The target was the flagellar protein FliJ from Methylobacteriaceae.

Target sequence: MGSTLKDELRRTFALATLRQQAGTLRNGRHWSQVDALMARSRTLREREGQLFAERYDSRVEAARRRLLDEAAVPERALRPRWAGHDRFDEAGLLRQARREVQAGHERRLGRIMEAEARALTEIVRQAGWQNDLQGQARDAFAREAGPASLAGPVRKSGPTRG

Starting minibinder: SSEAILRFLRDKKRAMAGSDSELLRAVADFASDQAERIIRRHPDVTDEEEEEAKELIRDFFRQIKKNDEEAQRRAR

Folding the sequences together gives this model.
Amino acid sequence: MGSTLKDELRRTFALATLRQQAGTLRNGRHWSQVDALMARSRTLREREGQLFAERYDSRVEAARRRLLDEAAVPERALRPRWAGHDRFDEAGLLRQARREVQAGHERRLGRIMEAEARALTEIVRQAGWQNDLQGQARDAFAREAGPASLAGPVRKSGPTRG
Amino acid sequence: SSEAILRFLRDKKRAMAGSDSELLRAVADFASDQAERIIRRHPDVTDEEEEEAKELIRDFFRQIKKNDEEAQRRAR
């Protein structure tokens, strides 16, 4: 769960700045490399979004079962809901499972963004462009690369593939 | 509040819409779309977090504008 608003914005802006720098390349070969990279990154993000939507319920159920097993919940906590709902927080455990599944989705999206940033950095280096933006992008992603990059709960959003 | 951050972001994006540079506009659009999604996932921001976010937004748009101007000078 760990990414702050500041860290997420910094990472996004670093990637955008890298896209700008790569996009100023005047060599036709480098320009088509940038286009192909960005298209591949978009495709990967769209596929992650589709899988997330398709697998959400099953992933939540799997996470819920794992959390239940880890808690070693006594068998009596499986009593009928009316009899035991105050004694066993099924809703809280389900909320945790949902947060965990959302966090996994955001981590996978973050890895796609990180891979794009690394590839853009290499294209810019090969083209001979030198400036602090490469260092800034590396710094932003290095800070994010530790804990999972969670941007809060994200309900799957169909229009946000790009 | 996160709504204040969103208004600030939109104001900065609007300033980029008048640019002749298609690349600058595309970069601003991408960053704005992603940033809006991020900000909406953080509805409970402190005043300090709000000011930090606004500073990052301001610095970003200033930087991409500066980068665009430098690229135009090199192209003559």

All structures and effects described here were predicted by a model, and real binding may differ.

The first variant paired p.Glu52Asp with p.Ala71Ser, both in the binder's third helix, and was predicted to be neutral. Glu52 had only grazed the target's Lys6, whereas the shorter Asp52 formed a salt bridge with it. Position 71 stayed at the fringe of target Thr24 with either side chain. An exposed ion pair often gains little over keeping both charges in water, which may be why the bridge brought no advantage. The starting design remained the reference, the best design so far and the basis for the next variant.

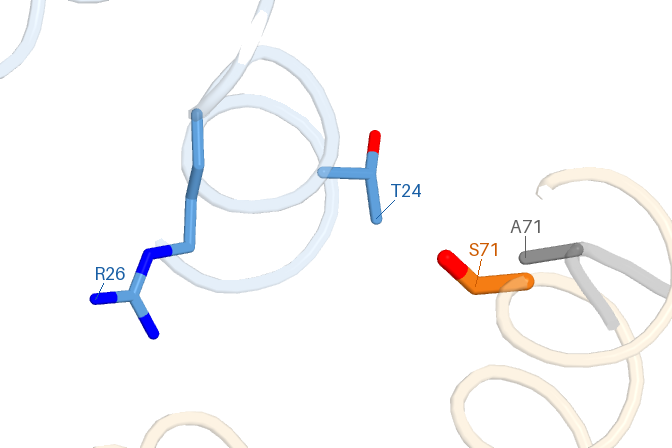
The p.Ala71Ser change, with the old side chain in gray, the new one in orange, and target residues Thr24 and Arg26 in blue. Throughout, dashed lines are the polar contacts of just the one model drawn; the description keeps to bonds found in a majority of the models.

With p.His42Met, in the loop between the binder's second and third helices, computed binding stayed about level. His42 had rested against the target's Thr4 and Leu5 and hydrogen-bonded to its Glu8. Methionine gave up the hydrogen bond but laid its flexible, nonpolar chain against the same residues. Packing apparently made up for the polar contact, and the change was not kept.

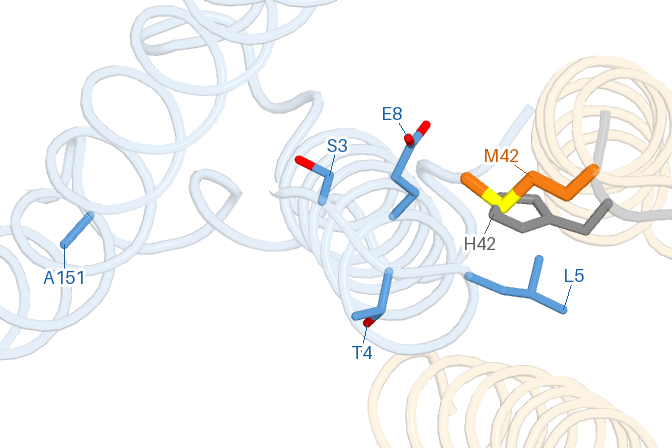
The p.His42Met change beside target Ser3, Thr4, Leu5 and Glu8.

Next, p.Gln63Asn in the third helix was predicted to make no real difference. Gln63 had no consistent partner on the target, and asparagine, the same amide on a shorter stem, merely brushed target Thr17. So marginal a contact probably had little to offer, and the reference kept its glutamine.

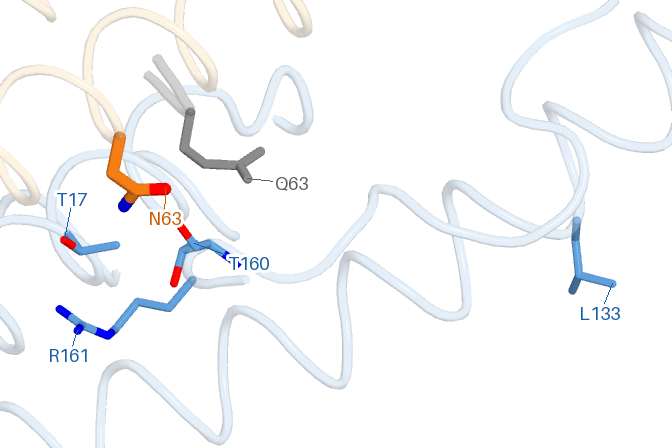
The p.Gln63Asn change with target Thr17, Leu133, Thr160 and Arg161.

Near the end of the same helix, p.Arg74Lys was also predicted to be neutral. Arg74 made no lasting contact with FliJ, and Lys74 came only just within reach of the target's Arg26. The swap preserved a positive charge outside the main interface and was not carried forward.

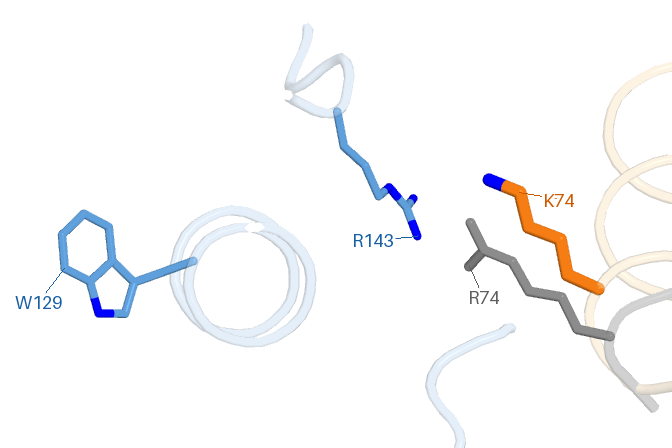
The p.Arg74Lys change with target Trp129 and Arg143.

The variant carrying p.Ile57Trp, in the third helix, was predicted to bind about as well as the reference. Both isoleucine and tryptophan leaned on the target's Phe13. Elsewhere, binder Val45 picked up target Leu5, and binder Leu56 reached target Leu9. The site seemed to have room for a much larger hydrophobic group, but the added contacts brought no overall gain, so Ile57 stayed.

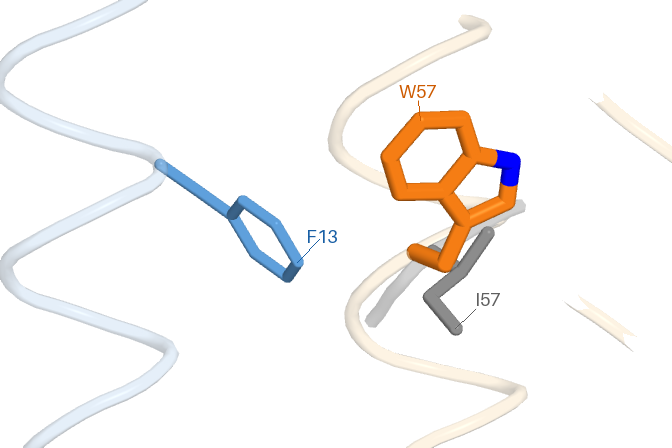
The p.Ile57Trp change next to target Phe13.

In the second helix, p.Ile39Thr left computed binding essentially unchanged. Isoleucine had only skimmed the target's Leu5 and Leu9, and the smaller, more polar threonine did the same. Presumably neither sat close enough to these leucines for its chemistry to matter much. The change was set aside.

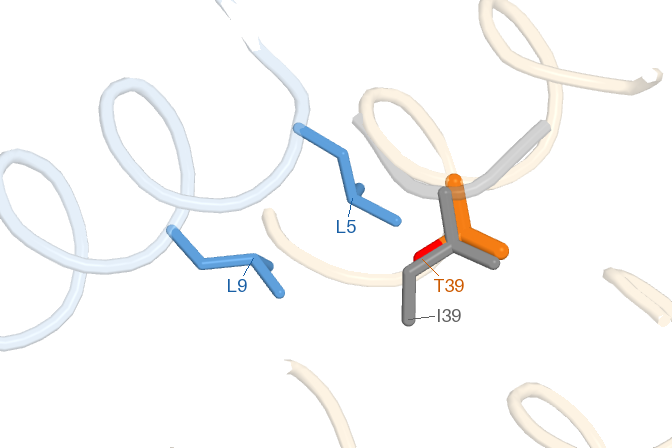
The p.Ile39Thr change with target Leu5 and Leu9.

Back in the third helix, p.Asp68Tyr was predicted neither to strengthen nor to weaken binding. Trading a small acid for an aromatic ring is a substantial chemical step, yet both made only glancing contact with target Gln20. The ring found no surface to settle on, and the starting design was still the reference.

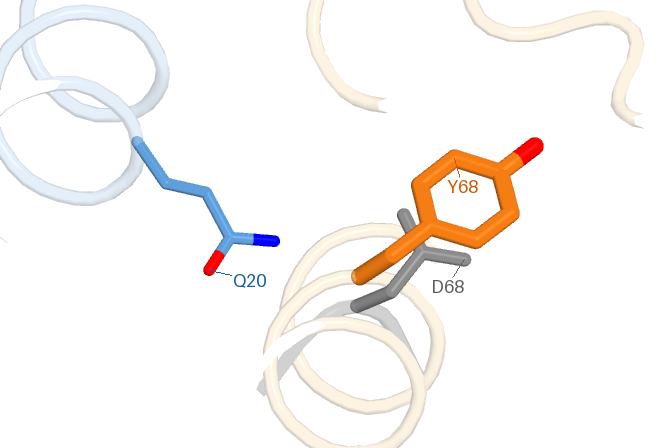
The p.Asp68Tyr change near target Gln20.

The change p.Leu23Asn, early in the second helix, was predicted to be beneficial. Leu23 had lain against the target's Gly23 and Thr24. Asn23 kept the contact with that glycine and formed a hydrogen bond to the backbone of target Gln20, while farther away binder Ala53 came to rest on target Leu5. Glycine leaves the neighbouring backbone of a helix unusually accessible, so a short amide plausibly suited this spot better than a purely hydrophobic side chain. Since the change was made alone, the gain could be assigned to it, and this variant became the reference.

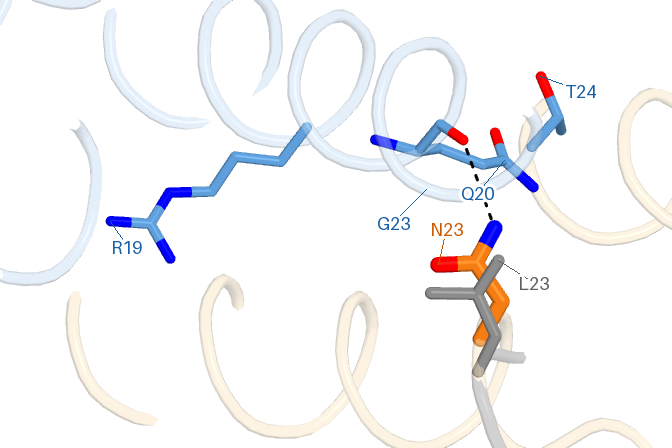
The p.Leu23Asn change among target Arg19, Gln20, Gly23 and Thr24.

When p.His42Met, p.Phe60Leu and p.Arg74Glu were added together, computed binding went down. Met42 again replaced the hydrogen bond to target Glu8 with packing, and position 74 remained out of steady contact. In the third helix, Phe60 had spanned the target's Phe13 and Ala16, but Leu60 reached only Phe13. The binder also lost the hydrogen bond from Asn23, the contact of Ala31 with target Phe13, and that of Leu56 with target Arg10. Because Met42 had been neutral earlier, removal of the ring at position 60 was the likeliest cause, although it was not tested alone. None of these changes was kept.

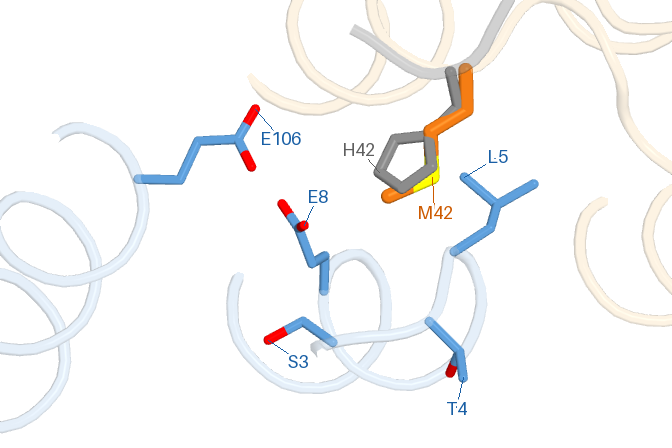
The p.His42Met change with target Ser3, Thr4, Leu5, Glu8 and Glu106.

A variant combining p.Ile38Tyr, p.Phe60Tyr and p.Asn67Ser was predicted to bind far worse. Ile38, in the second helix, had fitted against the target's Glu8, Leu9 and Thr12; tyrosine held on to Glu8 alone, and the salt bridge from binder Arg41 to that glutamate disappeared. Tyr60 retained target Phe13 but lost Ala16. In the third helix, Asn67 had both packed against and hydrogen-bonded to target Gln20, and serine was apparently too short to do either. With contacts lost all along the interface, the blame could not be placed on any one change. The reference stood.

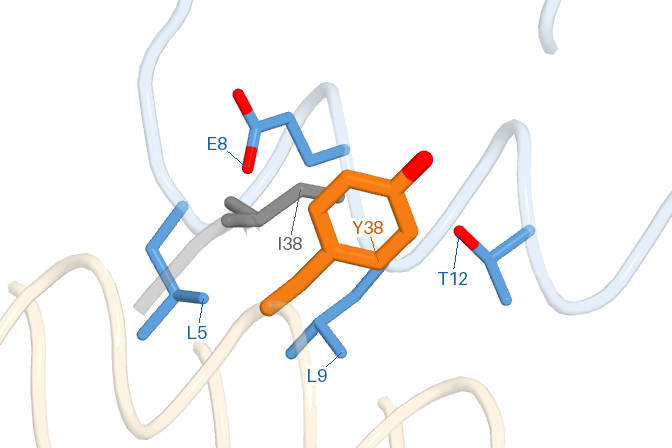
The p.Ile38Tyr change with target Leu5, Glu8, Leu9 and Thr12.

Together, p.Glu22Pro, p.His42Phe and p.Leu56Ile were predicted to strengthen binding. Position 22 had no stable contact with the target before or after, so any effect of proline was probably indirect, perhaps a stiffening near the start of the second helix. Phe42 gave up the hydrogen bond to target Glu8 but covered Thr4 as well as Leu5. In the third helix, Ile56 kept leucine's contacts with the target's Lys6 and Arg10 and added Phe13. Broader hydrophobic packing was a reasonable explanation, though the contributions could not be separated. All three changes entered the new reference.

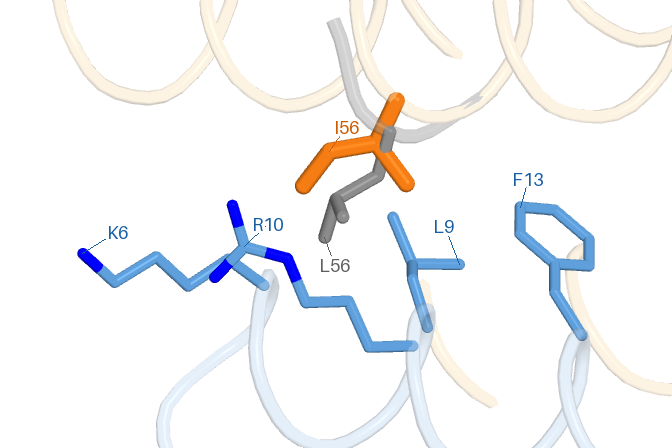
The p.Leu56Ile change facing target Lys6, Leu9, Arg10 and Phe13.

The set p.Phe42Thr, p.Asp68Gln and p.Ala71Ser was predicted to be deleterious. Thr42 still touched target Leu5 but no longer Thr4, while binder positions 68 and 71 stayed on the margins of the target's Gln20 and Thr24, respectively. Binder Val45 gained target Leu5, and binder Ile38 lost target Thr12. Earlier variants involving positions 68 and 71 had been neutral, which pointed tentatively to threonine being too small to cover the start of the target helix. The variant was dropped.

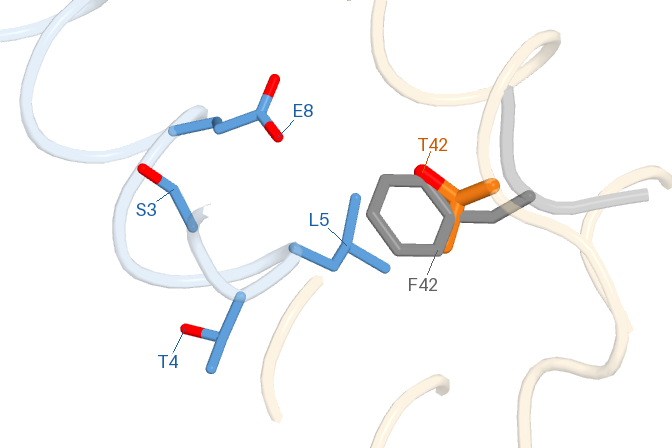
The p.Phe42Thr change beside target Ser3, Thr4, Leu5 and Glu8.

Computed binding went down sharply with p.Asn23Tyr, p.Phe30Gln and p.Ile38Leu, all in the second helix. Tyr23 still hydrogen-bonded to the backbone of target Gln20 but lay against that residue instead of Gly23. Phe30 had covered the target's Leu15, Ala16 and Arg19, whereas glutamine scarcely reached Arg19. Leu38 kept target Glu8 and Leu9 but not Thr12. The binder also lost the Arg41 salt bridge to target Glu8 and the packing of Val27 and Ala53 against target Ala16 and Leu5, and new contacts from its Ile39 and Ile56 to target Leu9 did not compensate. Taking an aromatic ring off a largely nonpolar patch looked costly, but the other changes may have shared responsibility. The reference was unchanged.

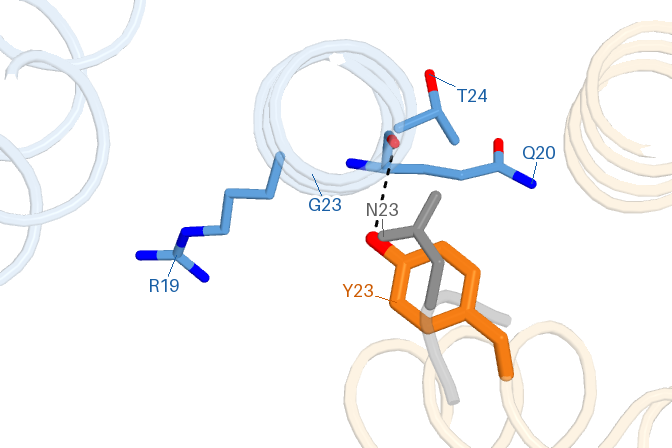
The p.Asn23Tyr change among target Arg19, Gln20, Gly23 and Thr24.

The variant with p.Ile38Val and p.Phe42Lys was predicted to bind better. Val38 stayed against the target's Glu8 and Leu9 and let go of Thr12, suggesting that this last contact was dispensable. Lys42 lost phenylalanine's contact with target Thr4 but still packed against Leu5, and it added a hydrogen bond to the backbone of Ser3 and a salt bridge to Glu8. Binder Arg41 also gained target Gln102, and binder Val45 gained target Leu5. Lysine, a hydrocarbon stem with a charged tip, seemed well matched to a site where a leucine lay beside an acid, though valine may have helped too. Both changes were carried forward.

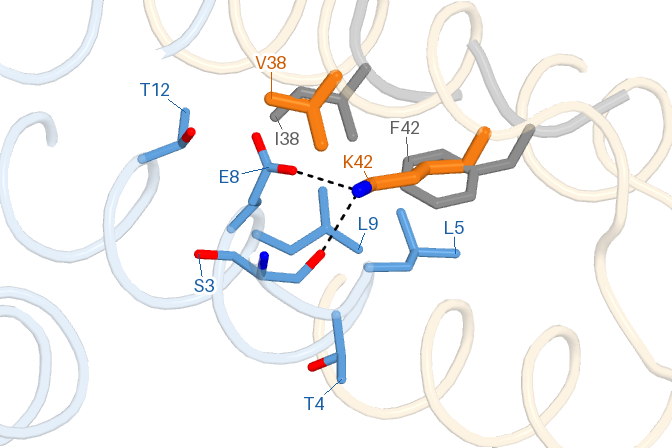
The p.Phe42Lys and p.Ile38Val changes with target Ser3, Thr4, Leu5, Glu8, Leu9 and Thr12.

In the binder's first helix, p.Ile5Leu made computed binding go up. The old and new side chains both made only faint contact with the target's own Leu5, so the contacts did not explain the result. This variant became the reference.

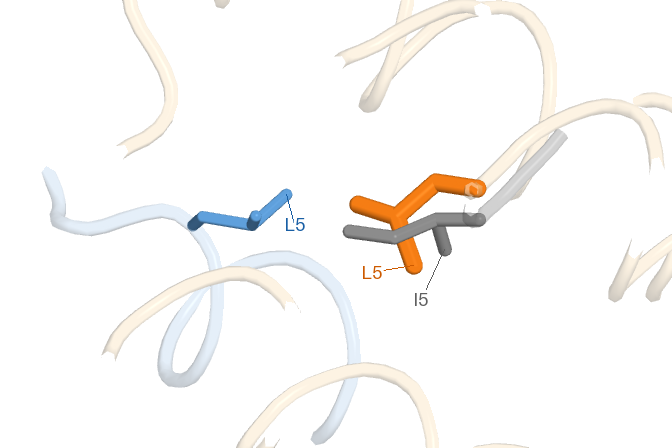
The binder's p.Ile5Leu change near target Leu5.

Combining p.Asp33Lys with p.Lys42Phe was predicted to weaken binding. Position 33, in the second helix, had no regular target partner with either charge. In the reference, Lys42 formed salt bridges to the target's Glu8 and Glu106 and a hydrogen bond to its Ser3 backbone. Phenylalanine packed against target Thr4, Leu5 and Glu8 but could supply none of those polar interactions, and binder Val45 slipped off target Leu5. This supported a preference for lysine at position 42, although an indirect effect of the charge reversal at position 33 could not be excluded. Neither change was kept.

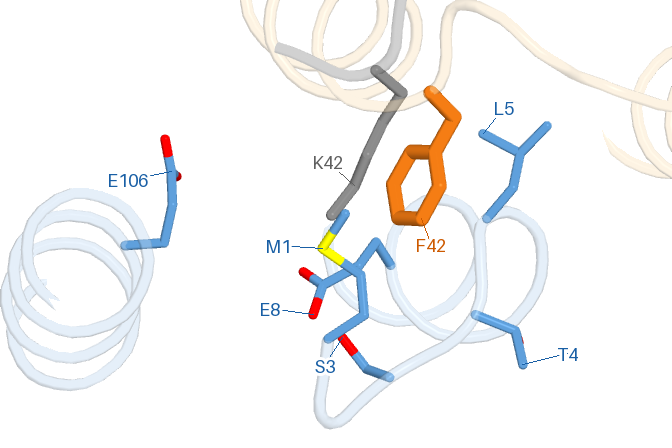
The p.Lys42Phe change with target Met1, Ser3, Thr4, Leu5, Glu8 and Glu106.

The best design overall therefore carried p.Ile5Leu, p.Glu22Pro, p.Leu23Asn, p.Ile38Val, p.His42Lys and p.Leu56Ile. It was predicted to bind far better than the starting design, and its interface was modelled with confidence.

Final sequence: SSEALLRFLRDKKRAMAGSDSPNLRAVADFASDQAERVIRRKPDVTDEEEEEAKEIIRDFFRQIKKNDEEAQRRAR

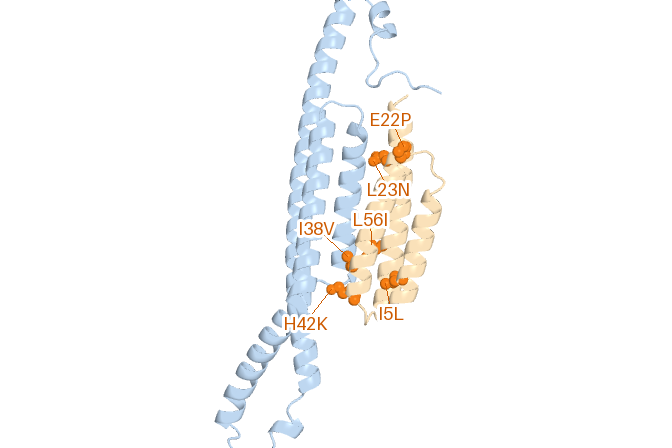
The whole final complex, with the target in pale blue, the binder in pale orange, and side chains that differ from the start as orange spheres.

Taken together, the predictions favored a binder that laid its second and third helices along the target's N-terminal helix, with a hydrophobic middle and polar contacts at each end. In the middle, binder Ala31, Ala35, Ile56, Ile57 and Phe60 surrounded target Phe13, while binder Val27 and Phe30 covered the surface around target Ala16. At one end, the amides of binder Asn23 and Asn67 hydrogen-bonded to target Gln20. At the other, the long, positive side chains of binder Arg41 and Lys42 paired with target Glu8 and Glu106, beside a compact, beta-branched residue at binder position 38. Leucine was also favored at binder position 5, for no evident interface reason.

The predictions argued against replacing the binder's phenylalanines at 30 and 60, putting tyrosine or leucine at 38, shortening Asn67, or using a small residue at 42, although each warning came from changes made in combination. The substitutions tried at peripheral binder positions 39, 52, 63, 68, 71 and 74 offered no predicted gain.